The target was a flavodoxin family protein from Phoenicibacter congonensis.

Target sequence: MSLISIICGSPREEGRCQCFASGVFEEKIAMNPDSEVALVSIADMDICGCDGCDGCKDDFECVIDDDMPDIMEYFRESDELIIVSPIYMAGVPSQFKAVLDRLQPLFWEDVRHGEMKPAEVHLFGEGKDPYGSDGAVLSIKSALHVAGYEVKNVELHIN

Starting nanobody, numbered sequentially along the chain: QVQLQESGGGLVQAGSSLRLACAATGSESSITILGWYRQAPGKQRGMVAIITSNGIKWYADSVKGRFTISRDNAKNTVYLQMNSLKPEDTATYYCHAAEIQRGTRLITTPFYWGQGTQVTVSS

This is the structural model for those sequences.
Amino acid sequence: MSLISIICGSPREEGRCQCFASGVFEEKIAMNPDSEVALVSIADMDICGCDGCDGCKDDFECVIDDDMPDIMEYFRESDELIIVSPIYMAGVPSQFKAVLDRLQPLFWEDVRHGEMKPAEVHLFGEGKDPYGSDGAVLSIKSALHVAGYEVKNVELHIN
Amino acid sequence: QVQLQESGGGLVQAGSSLRLACAATGSESSITILGWYRQAPGKQRGMVAIITSNGIKWYADSVKGRFTISRDNAKNTVYLQMNSLKPEDTATYYCHAAEIQRGTRLITTPFYWGQGTQVTVSS
């Protein structure tokens, strides 16, 4: 049985990202009847930023007691990952950046030198950011590589 | 625990029609996606038709225009009207259901298969 996970990195509970993520969720269920599909929203999660303590170096578990372990499960266990995020200030929202930074245990685990799993990225913006989306794309690609995912497709959804 | 009960299969001549039904029981939440899949001997199971909770429908190219999927949300029942049946439609037809389990942060879709109903279309 495979697991397909959609991670919605928007800090808002409603909007374009949530609507799109819900549509991908239904499509993946329909096209993959033997796969479990998960839609994870970070909007209501309490996830602190990584403080660089190296407490996860030996056992690959972060010492910070918050909601990150719940989402980490999906980074570890998924066979396919879909990232849906708005563009905030040429990057990802700070709340989602905290998730990306908190993937540090997977760096110590050396996941990036194993077999890579596919990911796709969908970014949502207004088209008025003078520096575009490159920072968001690079941040996501870098973190997903650490987590053992190769980004196969990036789609930009600009109003 | 969701259970799926299929009905309506049988042996018919080419050009005939059949109507399959699948009732989903044992769920406290609405079934989000209901569908029909089929498997002929020696083939992989393939999608036939899918219907979402909001009524969006998807069909395999081989059945488009001949088969119609519909659902009764109050009964959690999906129907497949199969018209102009051809010998290549011969297969075991399986009902599939995906159930939304909604939390505040996480939505998952446990899925369920029926045991299948045989459709045989003779020349």
């Amino acid at each position: 049985m495979s697991l397909i996970s959609i991670i919605c990195g928007s800090p808002r509970e409603e909007g374009r990202c949530q609507c799109f993520a819900s549509g991908v969720f239904e499509e993946k269920i329909a096209m993959n009847p033997d796969s479990e599909v998960a839609l994870v929203s970070i909007a209501d999660m309490d996830i602190c930023g990584c403080d660089g303590c190296d407490g996860c170096k030996d056992d690959f578990e972060c010492v910070i007691d918050d909601d990150m372990p719940d989402i980490m499960e999906y980074f570890r266990e998924s066979d396919e990952l879909i990232i849906v995020s708005p563009i905030y200030m040429a990057g990802v929202p700070s709340q989602f950046k905290a998730v990306l930074d908190r993937l540090q245990p997977l760096f110590w685990e050396d996941v990036r030198h194993g077999e890579m799993k596919p990911a796709e990225v969908h970014l949502f913006g207004e088209g008025k950011d003078p520096y575009g989306s490159d920072g968001a794309v690079l941040s996501i690609k870098s973190a997903l590589h650490v987590a053992g995912y190769e980004v196969k497709n990036v789609e930009l959804h600009i109003n | 625990q969701v259970q799926l009960q299929e009905s309506g299969g049988g042996l018919v001549q080419a050009g005939s029609s059949l109507r399959l039904a699948c009732a989903a029981t044992g769920s406290e939440s609405s079934i989000t996606i209901l569908g029909w899949y089929r498997q002929a001997p020696g083939k992989q199971r393939g999608m036939v038709a899918i219907i979402t909770s909001n009524g969006i429908k998807w069909y395999a190219d081989s059945v488009k225009g001949r088969f119609t999927i519909s659902r009764d949300n109050a009964k959690n029942t999906v129907y497949l009207q199969m018209n102009s049946l051809k010998p290549e439609d011969t297969a075991t037809y399986y009902c599939h259901a995906a159930e939304i389990q909604r939390g505040t942060r996480l939505i998952t879709t446990p899925f369920y298969w029926g045991q299948g109903t045989q459709v045989t279309v003779s020349s």

Nothing here was measured, and all structures and outcomes are computational predictions.

## Design 1: T32->D and I33->Y

Swapping in T32->D and I33->Y, both in CDR1, left the binder a stronger predicted binder of the target. Position 32 made no lasting contact before or after. I33 had rested against E26 and I29 on a target helix, whereas Y33 touched only I29. The contacts did not explain the gain, and neither edit could be credited alone. Both were carried forward.

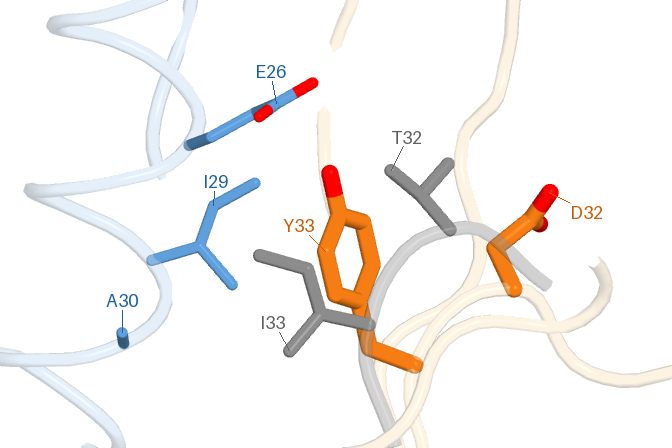
T32->D and I33->Y are shown with old side chains in gray, new ones in orange, and target E26, I29 and A30 in blue. Dashes in these pictures mark polar contacts in a single prediction; the text goes by what most predictions agree on, which may be fewer bonds.

## Design 2: W58->R and R105->G

W58->R and R105->G likely made the binder much tighter than the best design so far. In CDR2, W58 had only grazed target E26, but R58 formed a salt bridge with E27 and lay against A30. In CDR3, G105 gave up the arginine's contacts with target D44, M45 and D67 while keeping the backbone hydrogen bond to S41, which needs no side chain. Binder Y33 also gained a hydrogen bond to target E26, and binder T108 reached target Y74.

Pairing a positive charge with the acidic helix plausibly helped, although this design did not separate the edits. Both were kept.

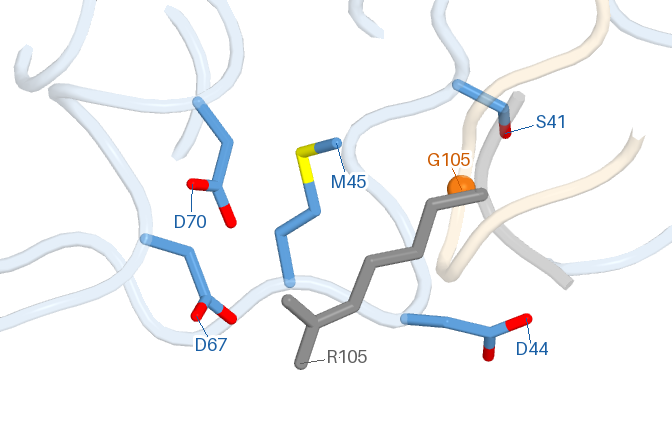
R105->G is shown with target S41, D44, M45, D67 and D70.

## Design 3: Y33->R and P110->F

The predicted outcome of Y33->R and P110->F was a large loss of binding. R33 replaced the tyrosine's contacts with the target E26 and I29 side chains with a hydrogen bond to the I29 backbone. In CDR3, F110 merely brushed target E36, as proline had.

The pose also shifted. Binder Y37 and I50 lost their hold on target A30, and new interactions, including a salt bridge from binder R102 to target E26, apparently did not compensate. Both edits were dropped.

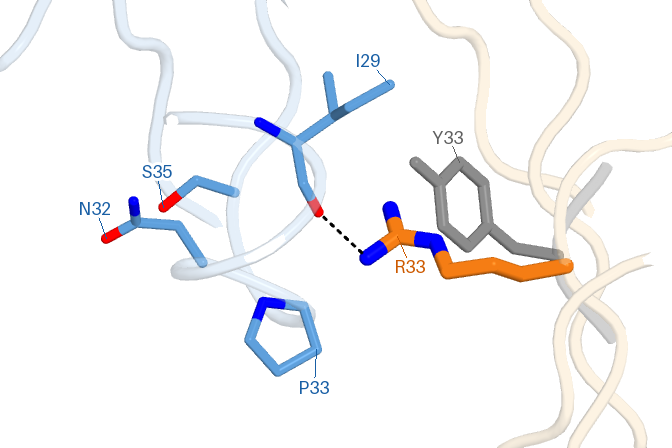
Y33->R is shown with target I29, N32, P33 and S35, with the old binder laid onto the new pose.

## Design 4: F111->Y

Swapping in F111->Y was predicted to leave a much weaker binder. F111, in CDR3, had nestled among target M1 and the stretch from P33 to E36. With tyrosine, the binder could not be placed reliably, so there were no new contacts to interpret. The site may have had no room or partner for the added hydroxyl. F111 stayed.

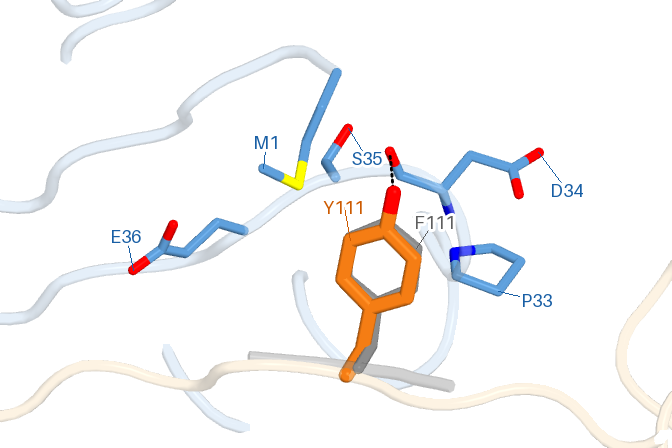
F111->Y is shown with target M1 and P33 through E36.

## Design 5: Y33->F and I50->L

Y33->F and I50->L likely made the binder looser than the best design so far. F33 still lay against target E26 and I29 but lacked the hydroxyl that had bonded to E26. In CDR2, L50 touched target A30 just as isoleucine had. Binder I100 gained contact with target F25, while binder T108 and F111 parted from target Y74 and P33, respectively. The missing hydrogen bond was a plausible cause, but the leucine may have contributed. Neither edit was kept.

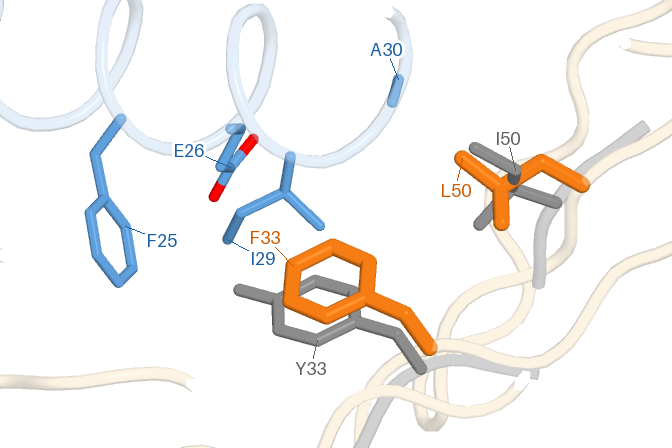
Y33->F and I50->L are shown with target F25, E26, I29 and A30.

## Design 6: Y33->T

The computed outcome of Y33->T was a large loss of binding. Threonine hardly reached target E26 and I29, and the hydrogen bond disappeared. Binder D32 also came close to the like-charged E26. A hydroxyl on so short a side chain was apparently no substitute for tyrosine, whose ring both covered the helix and carried the hydroxyl out to its partner. Y33 was retained.

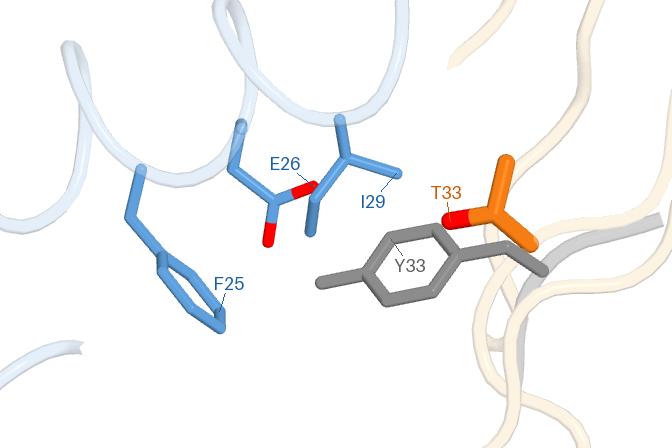
Y33->T is shown with target F25, E26 and I29.

## Design 7: G105->D and F111->W

Swapping in G105->D and F111->W left a far weaker binder in the prediction. D105 traded the backbone bond with target S41 for contact with V40 and a hydrogen bond to Y74. W111 touched target M1 and D34 but no longer P33, S35 or E36.

Binder L106 moved from target Y74 to F25 and L39, suggesting that CDR3 had slipped along the target strand. The links from binder Y33 and R58 to target E26 and E27 broke as well. Either edit could have caused the disruption, and both were discarded.

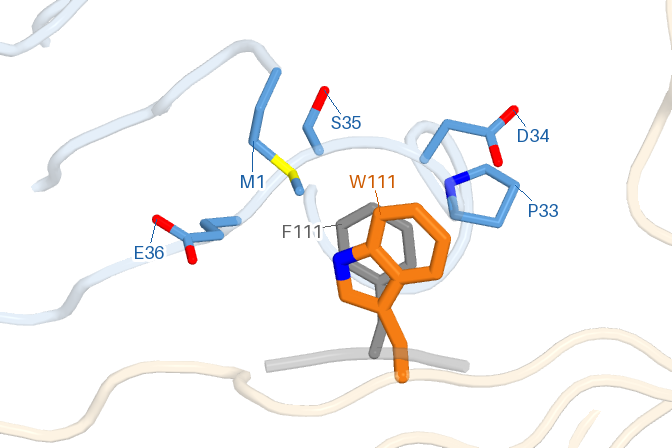
F111->W is shown with target M1 and P33 through E36.

## Design 8: R58->Y and H96->W

R58->Y and H96->W likely made the binder much looser than the best design so far. Y58 lost the salt bridge to target E27 and found no stable contact in its place. At the base of CDR3, W96 preserved the histidine's contact and hydrogen bond with target P33 and also reached I29. The contacts pointed to position 58, though a cost from the bulky tryptophan could not be excluded. Neither edit was carried forward.

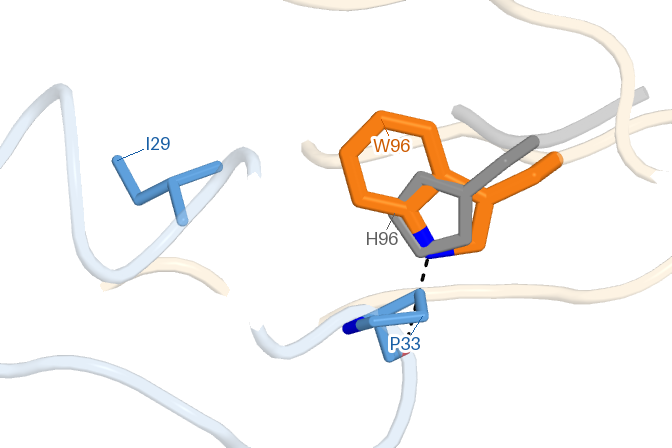
H96->W is shown with target I29 and P33.

## Design 9: R58->M

The expected outcome of R58->M was a loss of binding. Methionine, long and flexible like arginine but uncharged, kept the contact with target A30 and lost the salt bridge to E27. Because this edit was made alone, it gave the clearest evidence that the positive charge mattered. R58 stayed.

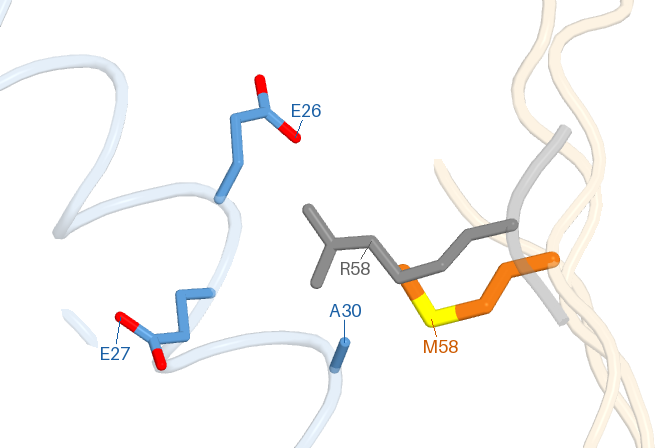
R58->M is shown with target E26, E27 and A30.

## Design 10: Y33->F and R58->H

Swapping in Y33->F and R58->H was predicted to weaken the binder greatly. F33 again covered target E26 and I29 without a hydrogen bond. H58, shorter than arginine and mostly neutral at physiological pH, held neither E27 nor A30 of the target. Binder F111 also lost touch with target P33. Removing the polar links to both glutamates at once probably accounted for the size of the loss, and both edits were dropped.

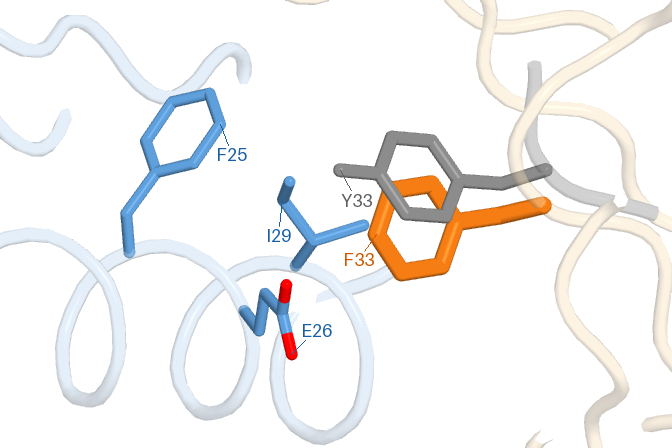
Y33->F is shown with target F25, E26 and I29.

## Design 11: F111->M

F111->M likely made the binder far looser than the best design so far. M111 touched target I29, P33 and S35 but let go of M1, D34 and E36. Binder Y33 lost its hydrogen bond to target E26, and framework W113 no longer rested on target D34. A flexible hydrophobic chain seemed unable to replace the flat ring, which may have steadied the wider interface. The edit was not kept.

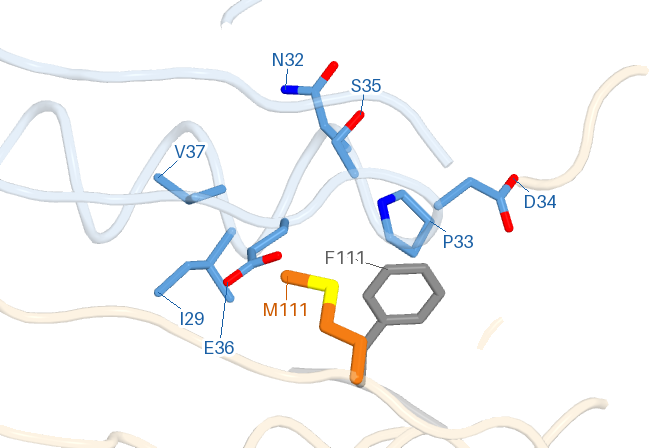
F111->M is shown with target I29 and N32 through V37.

## Design 12: K57->T and F111->N

The modelled outcome of K57->T and F111->N was a large loss of binding. Position 57, in CDR2, had no persistent target contact with either side chain. N111 made a hydrogen bond to the backbone of target S35 but surrendered all of the ring's packing. As with methionine, binder Y33 lost its bond to target E26 and binder W113 its packing against target D34. That resemblance suggested position 111 as the main cause. Both edits were discarded.

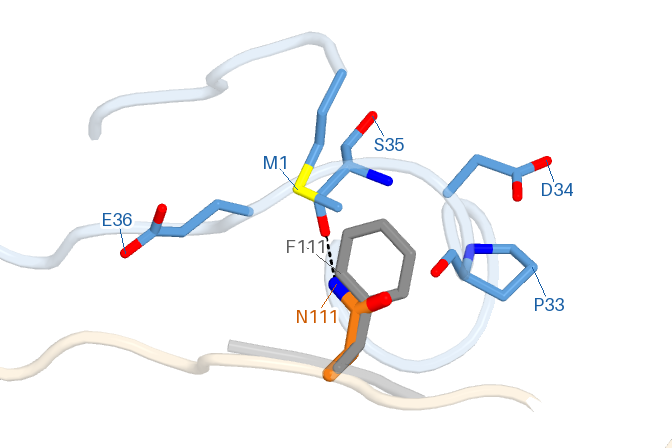
F111->N is shown with target M1 and P33 through E36.

## Design 13: F111->W

Swapping in F111->W alone left a much weaker predicted binder. The phenylalanine's fit against target M1 and P33 through E36 gave way to a binding arrangement too uncertain to interpret. This edit could therefore have been enough to explain the loss in design 7. With tyrosine, methionine and asparagine also disfavored, the site appeared to select for the size and shape of phenylalanine, which was retained.

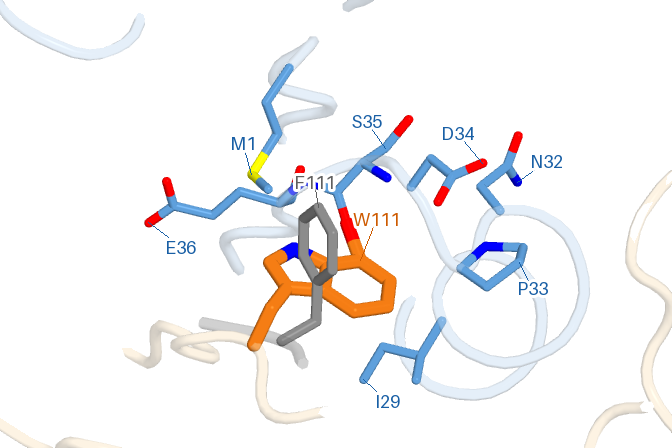
F111->W is shown with target M1, I29 and N32 through E36.

## Design 14: I107->T and T109->L

I107->T and T109->L likely made the binder much looser than the best design so far. These CDR3 residues had paired with a target strand, I107 through backbone hydrogen bonding to L39 and T109 to V37. Both side chains had touched target F25, with I107 also against L39 and T109 against I29.

The edited binder had no dependable predicted placement. Threonine at 107 offered less hydrophobic surface, and leucine at 109 lacked both the hydroxyl and the β-branching that suits a strand, so either might have undermined the pairing. Neither was kept.

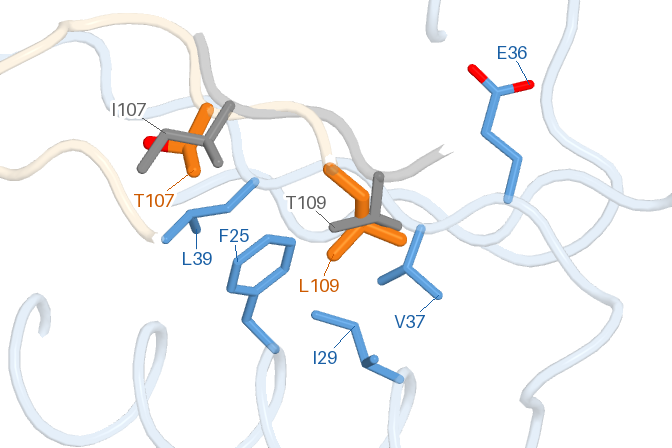
I107->T and T109->L are shown with target F25, I29, E36, V37 and L39.

## Design 15: P110->T

The predicted outcome of P110->T was a gain in binding. Proline had only skimmed target E36, and threonine made no lasting contact. Binder L106 gained contact with target V40, while binder F111 lost contact with target P33. Direct contacts did not explain the gain, but threonine favors extended backbones and may have suited the strand-like stretch of CDR3 better than proline. The edit was kept.

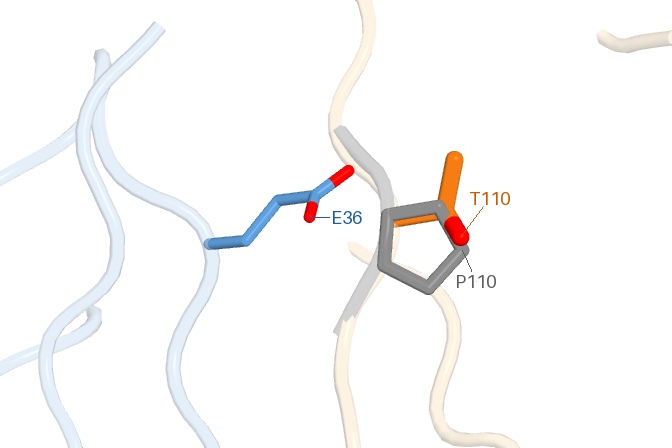
P110->T is shown with target E36.

## What the predictions favored

Design 15 was the best overall, carrying T32->D, I33->Y, W58->R, R105->G and P110->T. It was predicted to bind far better than the starting nanobody, and its interface was modelled with confidence.

Final sequence: QVQLQESGGGLVQAGSSLRLACAATGSESSIDYLGWYRQAPGKQRGMVAIITSNGIKRYADSVKGRFTISRDNAKNTVYLQMNSLKPEDTATYYCHAAEIQRGTGLITTTFYWGQGTQVTVSS

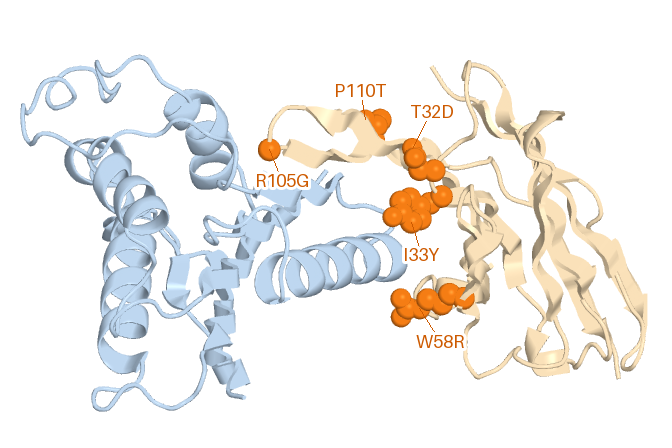
The whole final complex is shown with the target in pale blue, the binder in pale orange and the changed side chains as orange spheres.

The predictions favored a CDR3 that paired with the target strand, with binder G105, I107 and T109 bonding to the backbones of S41, L39 and V37. Hydrophobic I107 and β-branched T109 also covered target F25, while binder L106 and T108 met target Y74. Threonine was preferred to proline at binder position 110.

On the target helix, the predictions favored side chains that offered both reach and a polar partner: binder Y33 for E26 and I29, and binder R58 for E27. Near the following target loop, they favored phenylalanine at binder position 111. Binder Y37, H96 and W113 also held that region through target A30, P33 and D34, and binder I50 touched A30, although none of these was varied alone.

The changes to avoid, by these predictions, were replacing F111 even with another aromatic residue, shortening Y33, removing the charge at position 58, and exchanging I107 and T109 together for threonine and leucine.